Mutating an antibody Fv against a heavy-metal-associated domain

An arginine stood on a short helical turn of the target, followed by a leucine and an alanine. The site around it also took in beta strands, a longer helix and a loop bearing a cysteine between glycines. The target was a heavy-metal-associated domain-containing protein from Chitinibacteraceae.

Target sequence: MYSLKVTQIGCGSCVAKINNALKALDGSAEIAIDRLAGIIQVKSDAALDEIRMKLNQIGYPTTVV

Starting Fv: VH: QVQLVQSGAEVKKPGASVKVSCKASGYTFNTLVAHWVRQAPGQGLEWMGWINLLKDKTNFAQIFQGRVTLTRDTSISTAYMDLNRLKSDDTAVYYCARIIIILGGNGYVYKVVWGAGTTVTVSS VL: DIQMTQSPSSLSASVGDRVTITCQASQDISDELNWYQQQPGKAPKLLIYDADNLQTGVPSRFSGSGSGTDFTFTISSLQPEDIGTYYCQQDLSHLTFGGGTKLEIK

Backbone model:
């Protein structure tokens, strides 16, 4: 239910890093990414602040879009 | 499953404008961006641009900047492409598409949905 | 913008032949290259994504390889239904397509 903008998602390893971090937070999370637009869509029961903090910790600060 | 339904064929004069619509049905959260691609008769595929359907942000191929406008109406799940100052070489099939990476488990899946295309003919 | 040079522009082959198509990017695009098939009158169909990943439902005779600037698409044993035009497409920066390879059966 969340839509987040990051500055850049460039490569496959970046996509895997994001997936691993969010799955660690919520193993049932559904994640979709458009790399060109820099947008992450997350369906999760975890709080938005927790998701954004986790992404920031791994180097992907976000804005809500 | 997501389907993209495009508006019908258009015939235009040079100098006119055209507006092509692309409606998503069976929508899921996975459709954040709409891409537009055209194909002139007997020619290859040419990317025109994309629009963020949530934020109304756009990005265009350089050759279309200033001539193309991309918009959306989220209340009816529809993206629009407007091309102005039409020339005969703008005659093409115009496609909308959704291209998304879905993450799960230890891997990812590419989800790609194309509209059937809208034929635009520009003739005097 | 990233330019994609695809070769050959057309190809004629017999059923059972091995078919190879190449694509070269004007700059390093890592593995962010996709392969599409387009049959006459139809929208493009994704076959291979991110250089070497086979899309769901695509026959295993189709494959891709490469990274950086040089990419290869292969049909191991050509079938009659493989007629069409094949395109490479990068999505690192602005979705750019190659010029296409028209595949015909002898």
């Amino acid at each position: 239910m969340y839509s987040l903008k990051v500055t850049q998602i460039g490569c496959g390893s970046c996509v895997a890093k994001i997936n691993n971090a969010l799955k660690a937070l919520d193993g049932s999370a559904e994640i979709a990414i458009d790399r060109l637009a820099g947008i992450i869509q997350v369906k999760s029961d975890a709080a938005l602040d927790e998701i954004r903090m986790k992404l920031n910790q791994i180097g992907y600060p976000t804005t809500v879009v | 499953q997501v389907q993209l339904v495009q508006s019908g064929a258009e015939v235009k004069k040079p100098g006119a404008s055209v507006k092509v619509s692309c409606k998503a049905s069976g929508y899921t959260f996975n459709t954040l961006v709409a891409h537009w691609v055209r194909q002139a008769p007997g020619q290859g595929l040419e990317w025109m641009g994309w629009i963020n359907l949530l934020k109304d942000k756009t990005n265009f191929a350089q050759i279309f900047q200033g001539r193309v406008t991309l918009t959306r109406d989220t209340s009816i799940s529809t993206a629009y492409m407007d091309l102005n100052r039409l020339k005969s070489d703008d005659t093409a099939v115009y496609y909308c598409a959704r291209i998304i990476i879905i993450l799960g488990g230890n891997g990812y899946v590419y989800k790609v949905v194309w509209g059937a295309g809208t034929t635009v003919t520009v003739s005097s | 913008d990233i330019q994609m040079t695809q070769s050959p522009s057309s190809l004629s082959a017999s059923v059972g032949d091995r078919v190879t198509i190449t694509c070269q990017a004007s700059q390093d695009i890592s593995d962010e290259l996709n392969w599409y098939q387009q049959q006459p009158g139809k929208a493009p169909k994704l076959l291979i994504y991110d250089a070497d990943n086979l899309q769901t439902g695509v026959p295993s005779r189709f494959s891709g390889s490469g990274s950086g600037t040089d990419f290869t698409f292969t049909i191991s044993s050509l079938q009659p239904e493989d007629i069409g035009t094949y395109y490479c497409q990068q999505d690192l920066s602005h979705l750019t397509f190659g010029g296409g390879t028209k595949l015909e059966i002898k």

All structures and binding outcomes described here were computed predictions, not measurements. Numbering runs sequentially along each chain rather than by an antibody convention. Binder residues are marked heavy or light, and unmarked residues belong to the target. Each variant was compared with the baseline, the best design up to that point. The starting Fv, the first baseline, could not be placed on the target with confidence.

With heavy Gly104Lys + Gly107Asp, the binder was expected to bind about as tightly as the baseline. These mutations put charges in place of two flexible glycines in CDR-H3, but neither new side chain found a steady partner on the target.

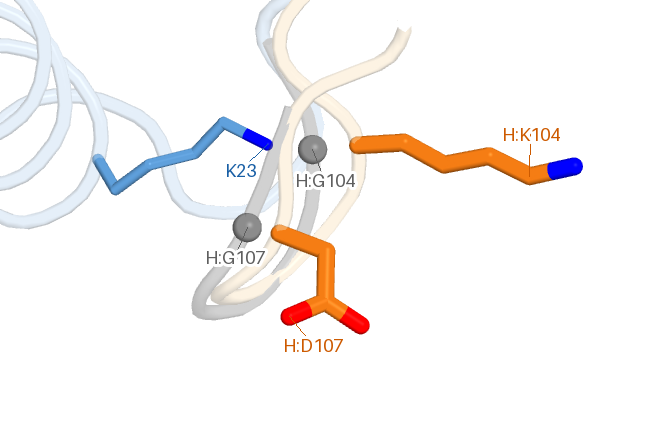
Heavy Gly104Lys + Gly107Asp with target Lys23, showing old side chains in gray, new ones in orange and target residues in blue. Throughout, dashed lines are the polar contacts of just the one model drawn; the text goes by what most predictions agree on, which may be fewer bonds.

In silico, the affinity of the light Asp91Ala variant was on par with the baseline. Removing this carboxylate from CDR-L3 left the binding mode as uncertain as before.

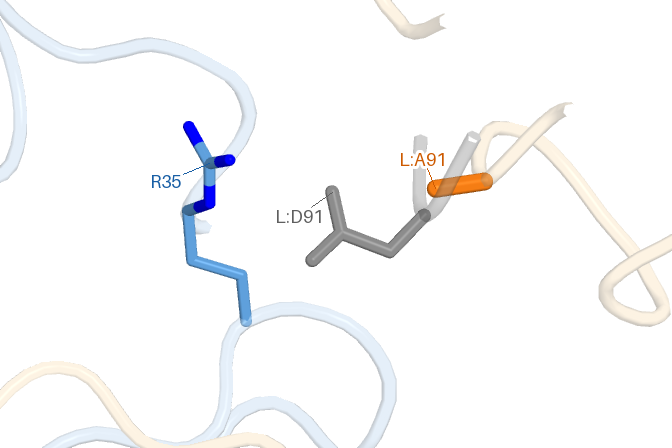
Light Asp91Ala with target Arg35.

The heavy Phe29Met + Leu54Pro variant was predicted to be an equivalent binder. Neither the flexible methionine in CDR-H1 nor the rigid proline in CDR-H2 made lasting contact with the target.

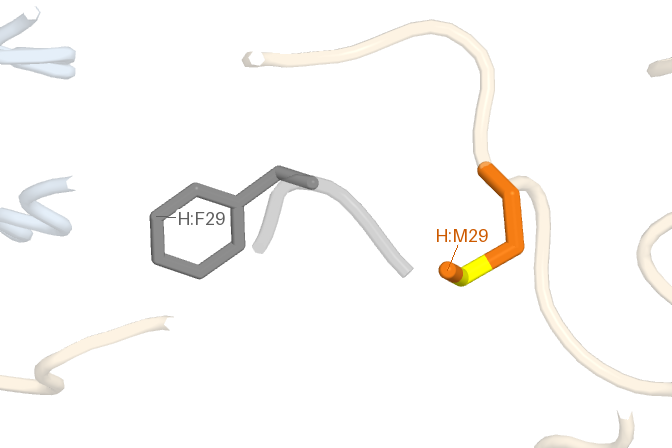
Heavy Phe29Met, with the old binder laid onto the new pose and no target residue near enough to be drawn.

Incorporating heavy Ile101Leu + Gly104Leu made little difference to the predicted affinity. The pair reshaped one hydrophobic side chain in CDR-H3 and added another, yet the Fv still had no well-defined position on the target.

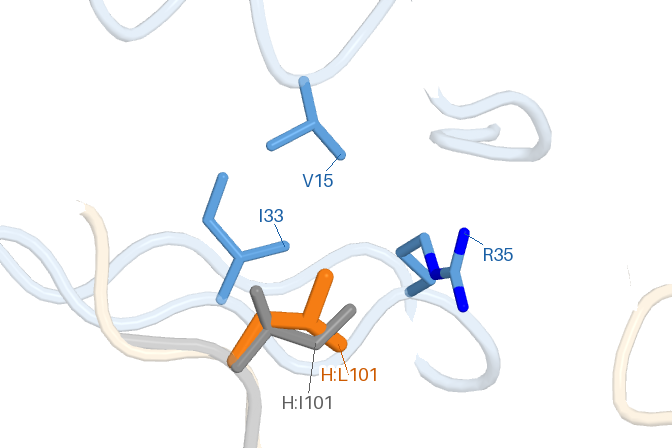
Heavy Ile101Leu with target Val15, Ile33 and Arg35.

The computed effect of heavy Ile100Leu was favorable for binding. A defined complex emerged, with the new CDR-H3 leucine packed against Asp34 at the end of a target strand. Leucine branches one carbon farther from the backbone than isoleucine, which may have let the loop settle against that strand. This variant became the baseline.

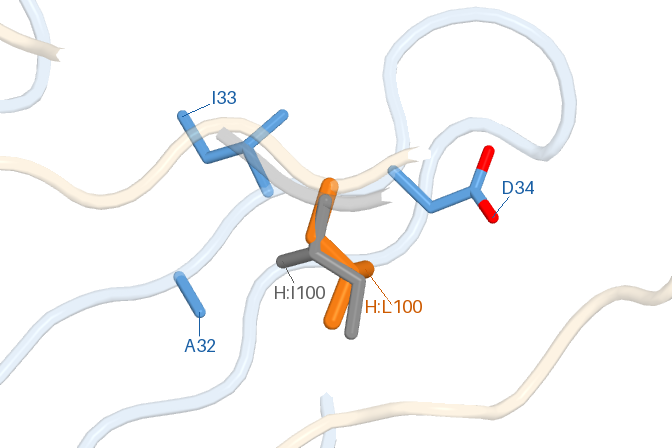
Heavy Ile100Leu with target Ala32, Ile33 and Asp34.

After light His94Gln, the modelled complex stayed about as stable as before. Both histidine and glutamine only grazed Leu36 from CDR-L3, so the exchange of polar groups probably had little to alter. The baseline was retained.

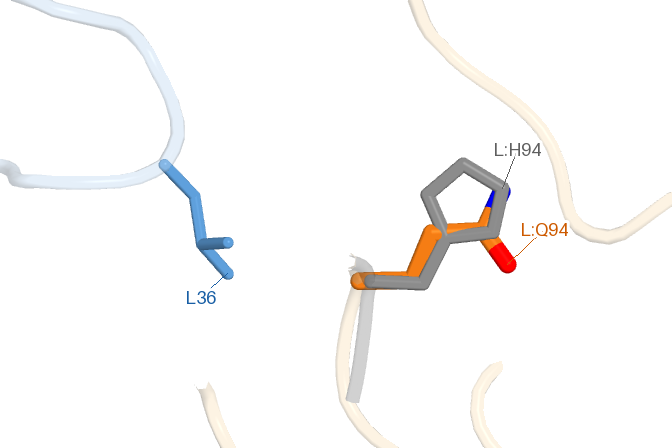
Light His94Gln with target Leu36.

With heavy Asn30Phe + Tyr110Ile, the binder was expected to bind less tightly. In the baseline, heavy Asn30 in CDR-H1 had a backbone hydrogen bond to Gln41, and heavy Tyr110 in CDR-H3 was hydrogen bonded to Arg35. The variant could no longer be placed reliably. An isoleucine side chain cannot hydrogen bond, and phenylalanine may have disturbed CDR-H1, but the effects could not be separated.

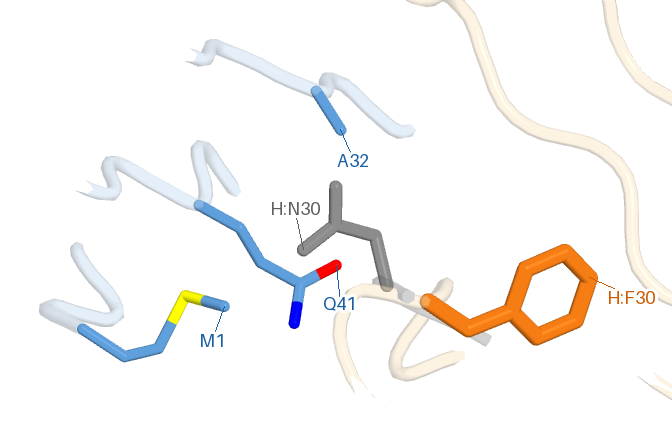
Heavy Asn30Phe with target Met1, Ala32 and Gln41.

In silico, the light Leu92Asp variant roughly matched the baseline in affinity. The CDR-L3 leucine had rested on Gly10, whereas aspartate made no steady contact. Light Glu32 also lost its salt bridge to Arg35 and its hydrogen bond to the Gly12 backbone, while heavy Tyr108 gained packing on Gly12. Either the changes offset one another or the lost contacts contributed little. The mutation was not kept.

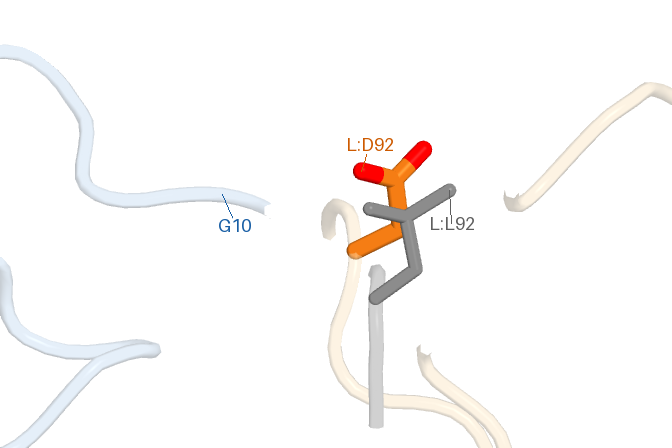
Light Leu92Asp with target Gly10.

The light Asp50Glu variant was predicted to be an impaired binder. The CDR-L2 aspartate had formed a salt bridge with Arg35, and with glutamate the binding mode became uncertain. Since the charge was unchanged, the extra methylene probably put the carboxylate in a poorer position. A salt bridge depends on geometry as well as charge.

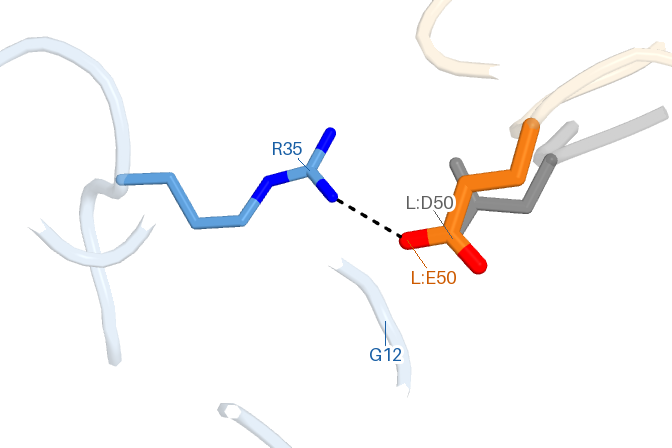
Light Asp50Glu with target Gly12 and Arg35.

Incorporating heavy Leu103Ile reduced the predicted affinity. This CDR-H3 leucine had packed among Val15 and Asn19 of the helix and Ile31 and Ile33 of the strand, while its backbone hydrogen bonded to that of Ile31. With isoleucine, no reliable pose remained. The isomers have the same size, so the space between helix and strand appeared to be selective for shape.

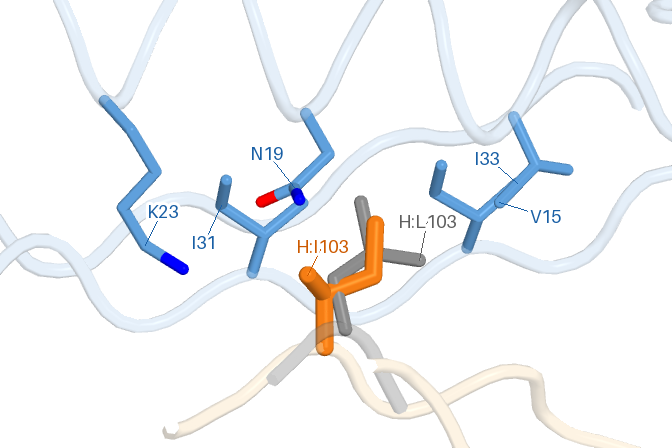
Heavy Leu103Ile with target Val15, Asn19, Lys23, Ile31 and Ile33.

The computed effect of light Leu92Ser + Ser93Trp was roughly neutral. Serine gave up the leucine's packing on Gly10, and tryptophan, despite its bulk, only brushed Leu36, as the original serine had. Heavy Phe29 also lost contact with Met1. This part of CDR-L3 again seemed tolerant, and the baseline stood.

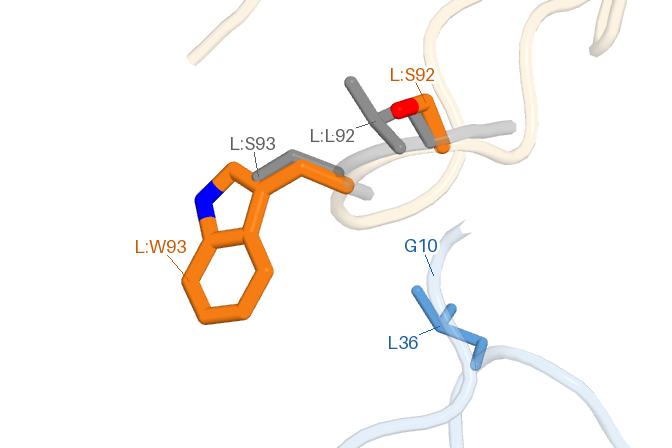
Light Leu92Ser + Ser93Trp with target Gly10 and Leu36.

Owing to heavy Leu32Ile, the modelled complex strengthened. Both side chains packed from CDR-H1 onto Ile39 and Gln41. Elsewhere, heavy Tyr108 gained packing on Gly12, light Glu32 lost its hydrogen bond to the Gly12 backbone, and light Leu92 left Gly10. Similar shifts had accompanied light Leu92Asp without benefit, so the contacts did not explain the gain. The isoleucine joined heavy Leu100 in the baseline.

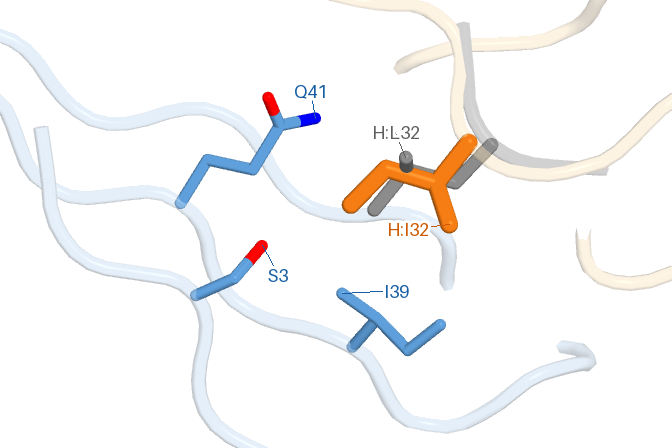
Heavy Leu32Ile with target Ser3, Ile39 and Gln41.

With heavy Ile101Arg + light Ser93Asp, the binder was expected to bind far less tightly. Heavy Ile101 had packed on Val15, Ile33 and Arg35 and hydrogen bonded backbone to backbone with Ile33, whereas light Ser93 had scarcely reached Leu36. The variant had no dependable pose. Placing a positive charge on a hydrophobic patch beside Arg35 was the likelier cause, although neither mutation was tested alone.

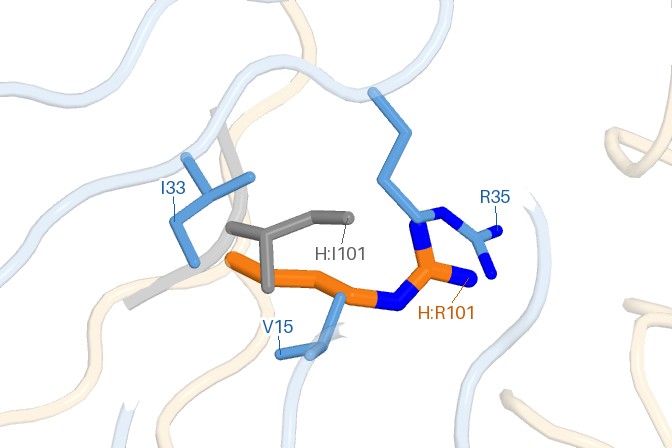
Heavy Ile101Arg with target Val15, Ile33 and Arg35.

In silico, the affinity of the light Glu32Leu variant improved over the baseline. The CDR-L1 glutamate had packed on Gly10, Cys11 and Arg35, with a hydrogen bond to the Cys11 backbone and a salt bridge to Arg35. Leucine kept the packing and gave up both polar interactions, and heavy Trp50 lost its packing on Ala37. Burying a carboxylate costs desolvation energy, and with light Asp50 available to pair with Arg35, a nonpolar neighbor may have been the better bargain. The mutation was carried forward.

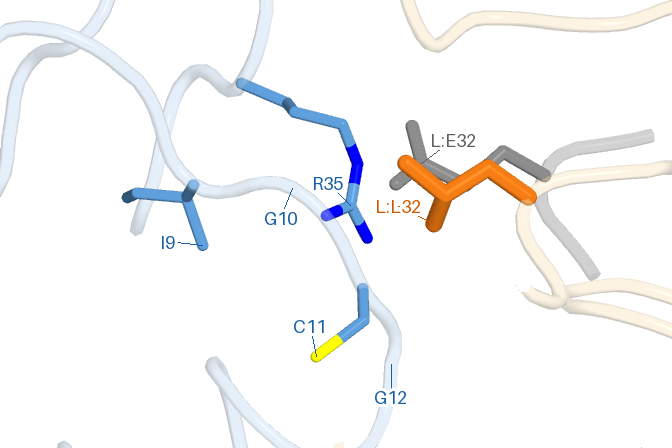
Light Glu32Leu with target Ile9, Gly10, Cys11, Gly12 and Arg35.

The heavy Leu103Tyr variant was predicted to be a severely impaired binder. The leucine's fit among Val15, Asn19, Ile31 and Ile33, and its backbone bond to Ile31, gave way to an unresolved binding mode. The aromatic ring was probably too large. Together with the isoleucine result, this suggested a pocket that demanded the right shape as well as the right size.

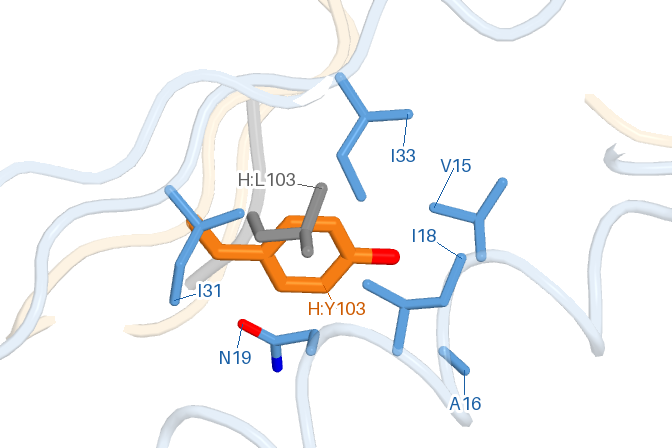
Heavy Leu103Tyr with target Val15, Ala16, Ile18, Asn19, Ile31 and Ile33.

Incorporating heavy Trp50Leu + Gly105Arg boosted the predicted affinity. In CDR-H2, the tryptophan had made only glancing contact with Leu36, whereas the smaller leucine packed against it. In CDR-H3, arginine stayed at the fringe of Asn19 and Lys23, as glycine had. The new hydrophobic contact offered a plausible explanation, but neither mutation was isolated, and both were kept.

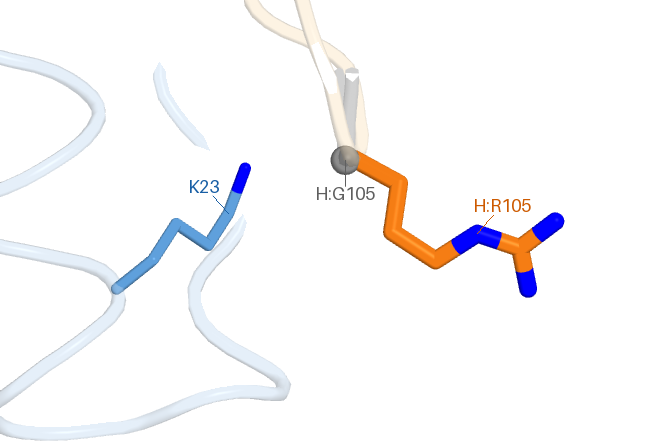
Heavy Gly105Arg with target Lys23.

This variant was the best design overall. It carried heavy Leu32Ile + Trp50Leu + Ile100Leu + Gly105Arg and light Glu32Leu, had a confidently modelled interface, and was predicted to bind far better than the starting Fv.

Final Fv: VH: QVQLVQSGAEVKKPGASVKVSCKASGYTFNTIVAHWVRQAPGQGLEWMGLINLLKDKTNFAQIFQGRVTLTRDTSISTAYMDLNRLKSDDTAVYYCARILIILGRNGYVYKVVWGAGTTVTVSS VL: DIQMTQSPSSLSASVGDRVTITCQASQDISDLLNWYQQQPGKAPKLLIYDADNLQTGVPSRFSGSGSGTDFTFTISSLQPEDIGTYYCQQDLSHLTFGGGTKLEIK

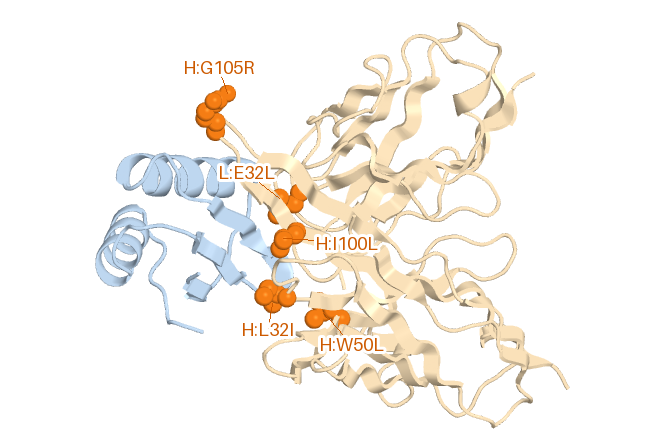
The final complex, with the target in pale blue, the binder in pale orange and side chains that differ from the start as orange spheres.

The predictions favored a hydrophobic CDR-H3 running along the target strand, with backbone hydrogen bonds to Ile31 and Ile33. Its preferred side chains were leucine at heavy 100, over Ala32 and Asp34, isoleucine at heavy 101, against Val15, Ile33 and Arg35, and leucine at heavy 103, between helix and strand. Arg35 was best met by the short carboxylate of light Asp50, a hydrogen bond from heavy Tyr110 and nonpolar packing from light Leu32. Around this core, aliphatic side chains covered the target: heavy Ile32 lay on Ile39 and Gln41, heavy Val33 on Asp34 and Ala37, and heavy Leu50 and light Leu95 on Leu36.

The predictions disfavored beta-branched or aromatic replacements at heavy 103, a longer acid at light 50 and, less certainly, a positive charge at heavy 101 or hydrophobic replacement of heavy Asn30 and Tyr110 together. Light positions 92 to 94 offered little in the variants tried. Above all, this site appeared to reward precise side-chain shape over added bulk or additional charge pairs.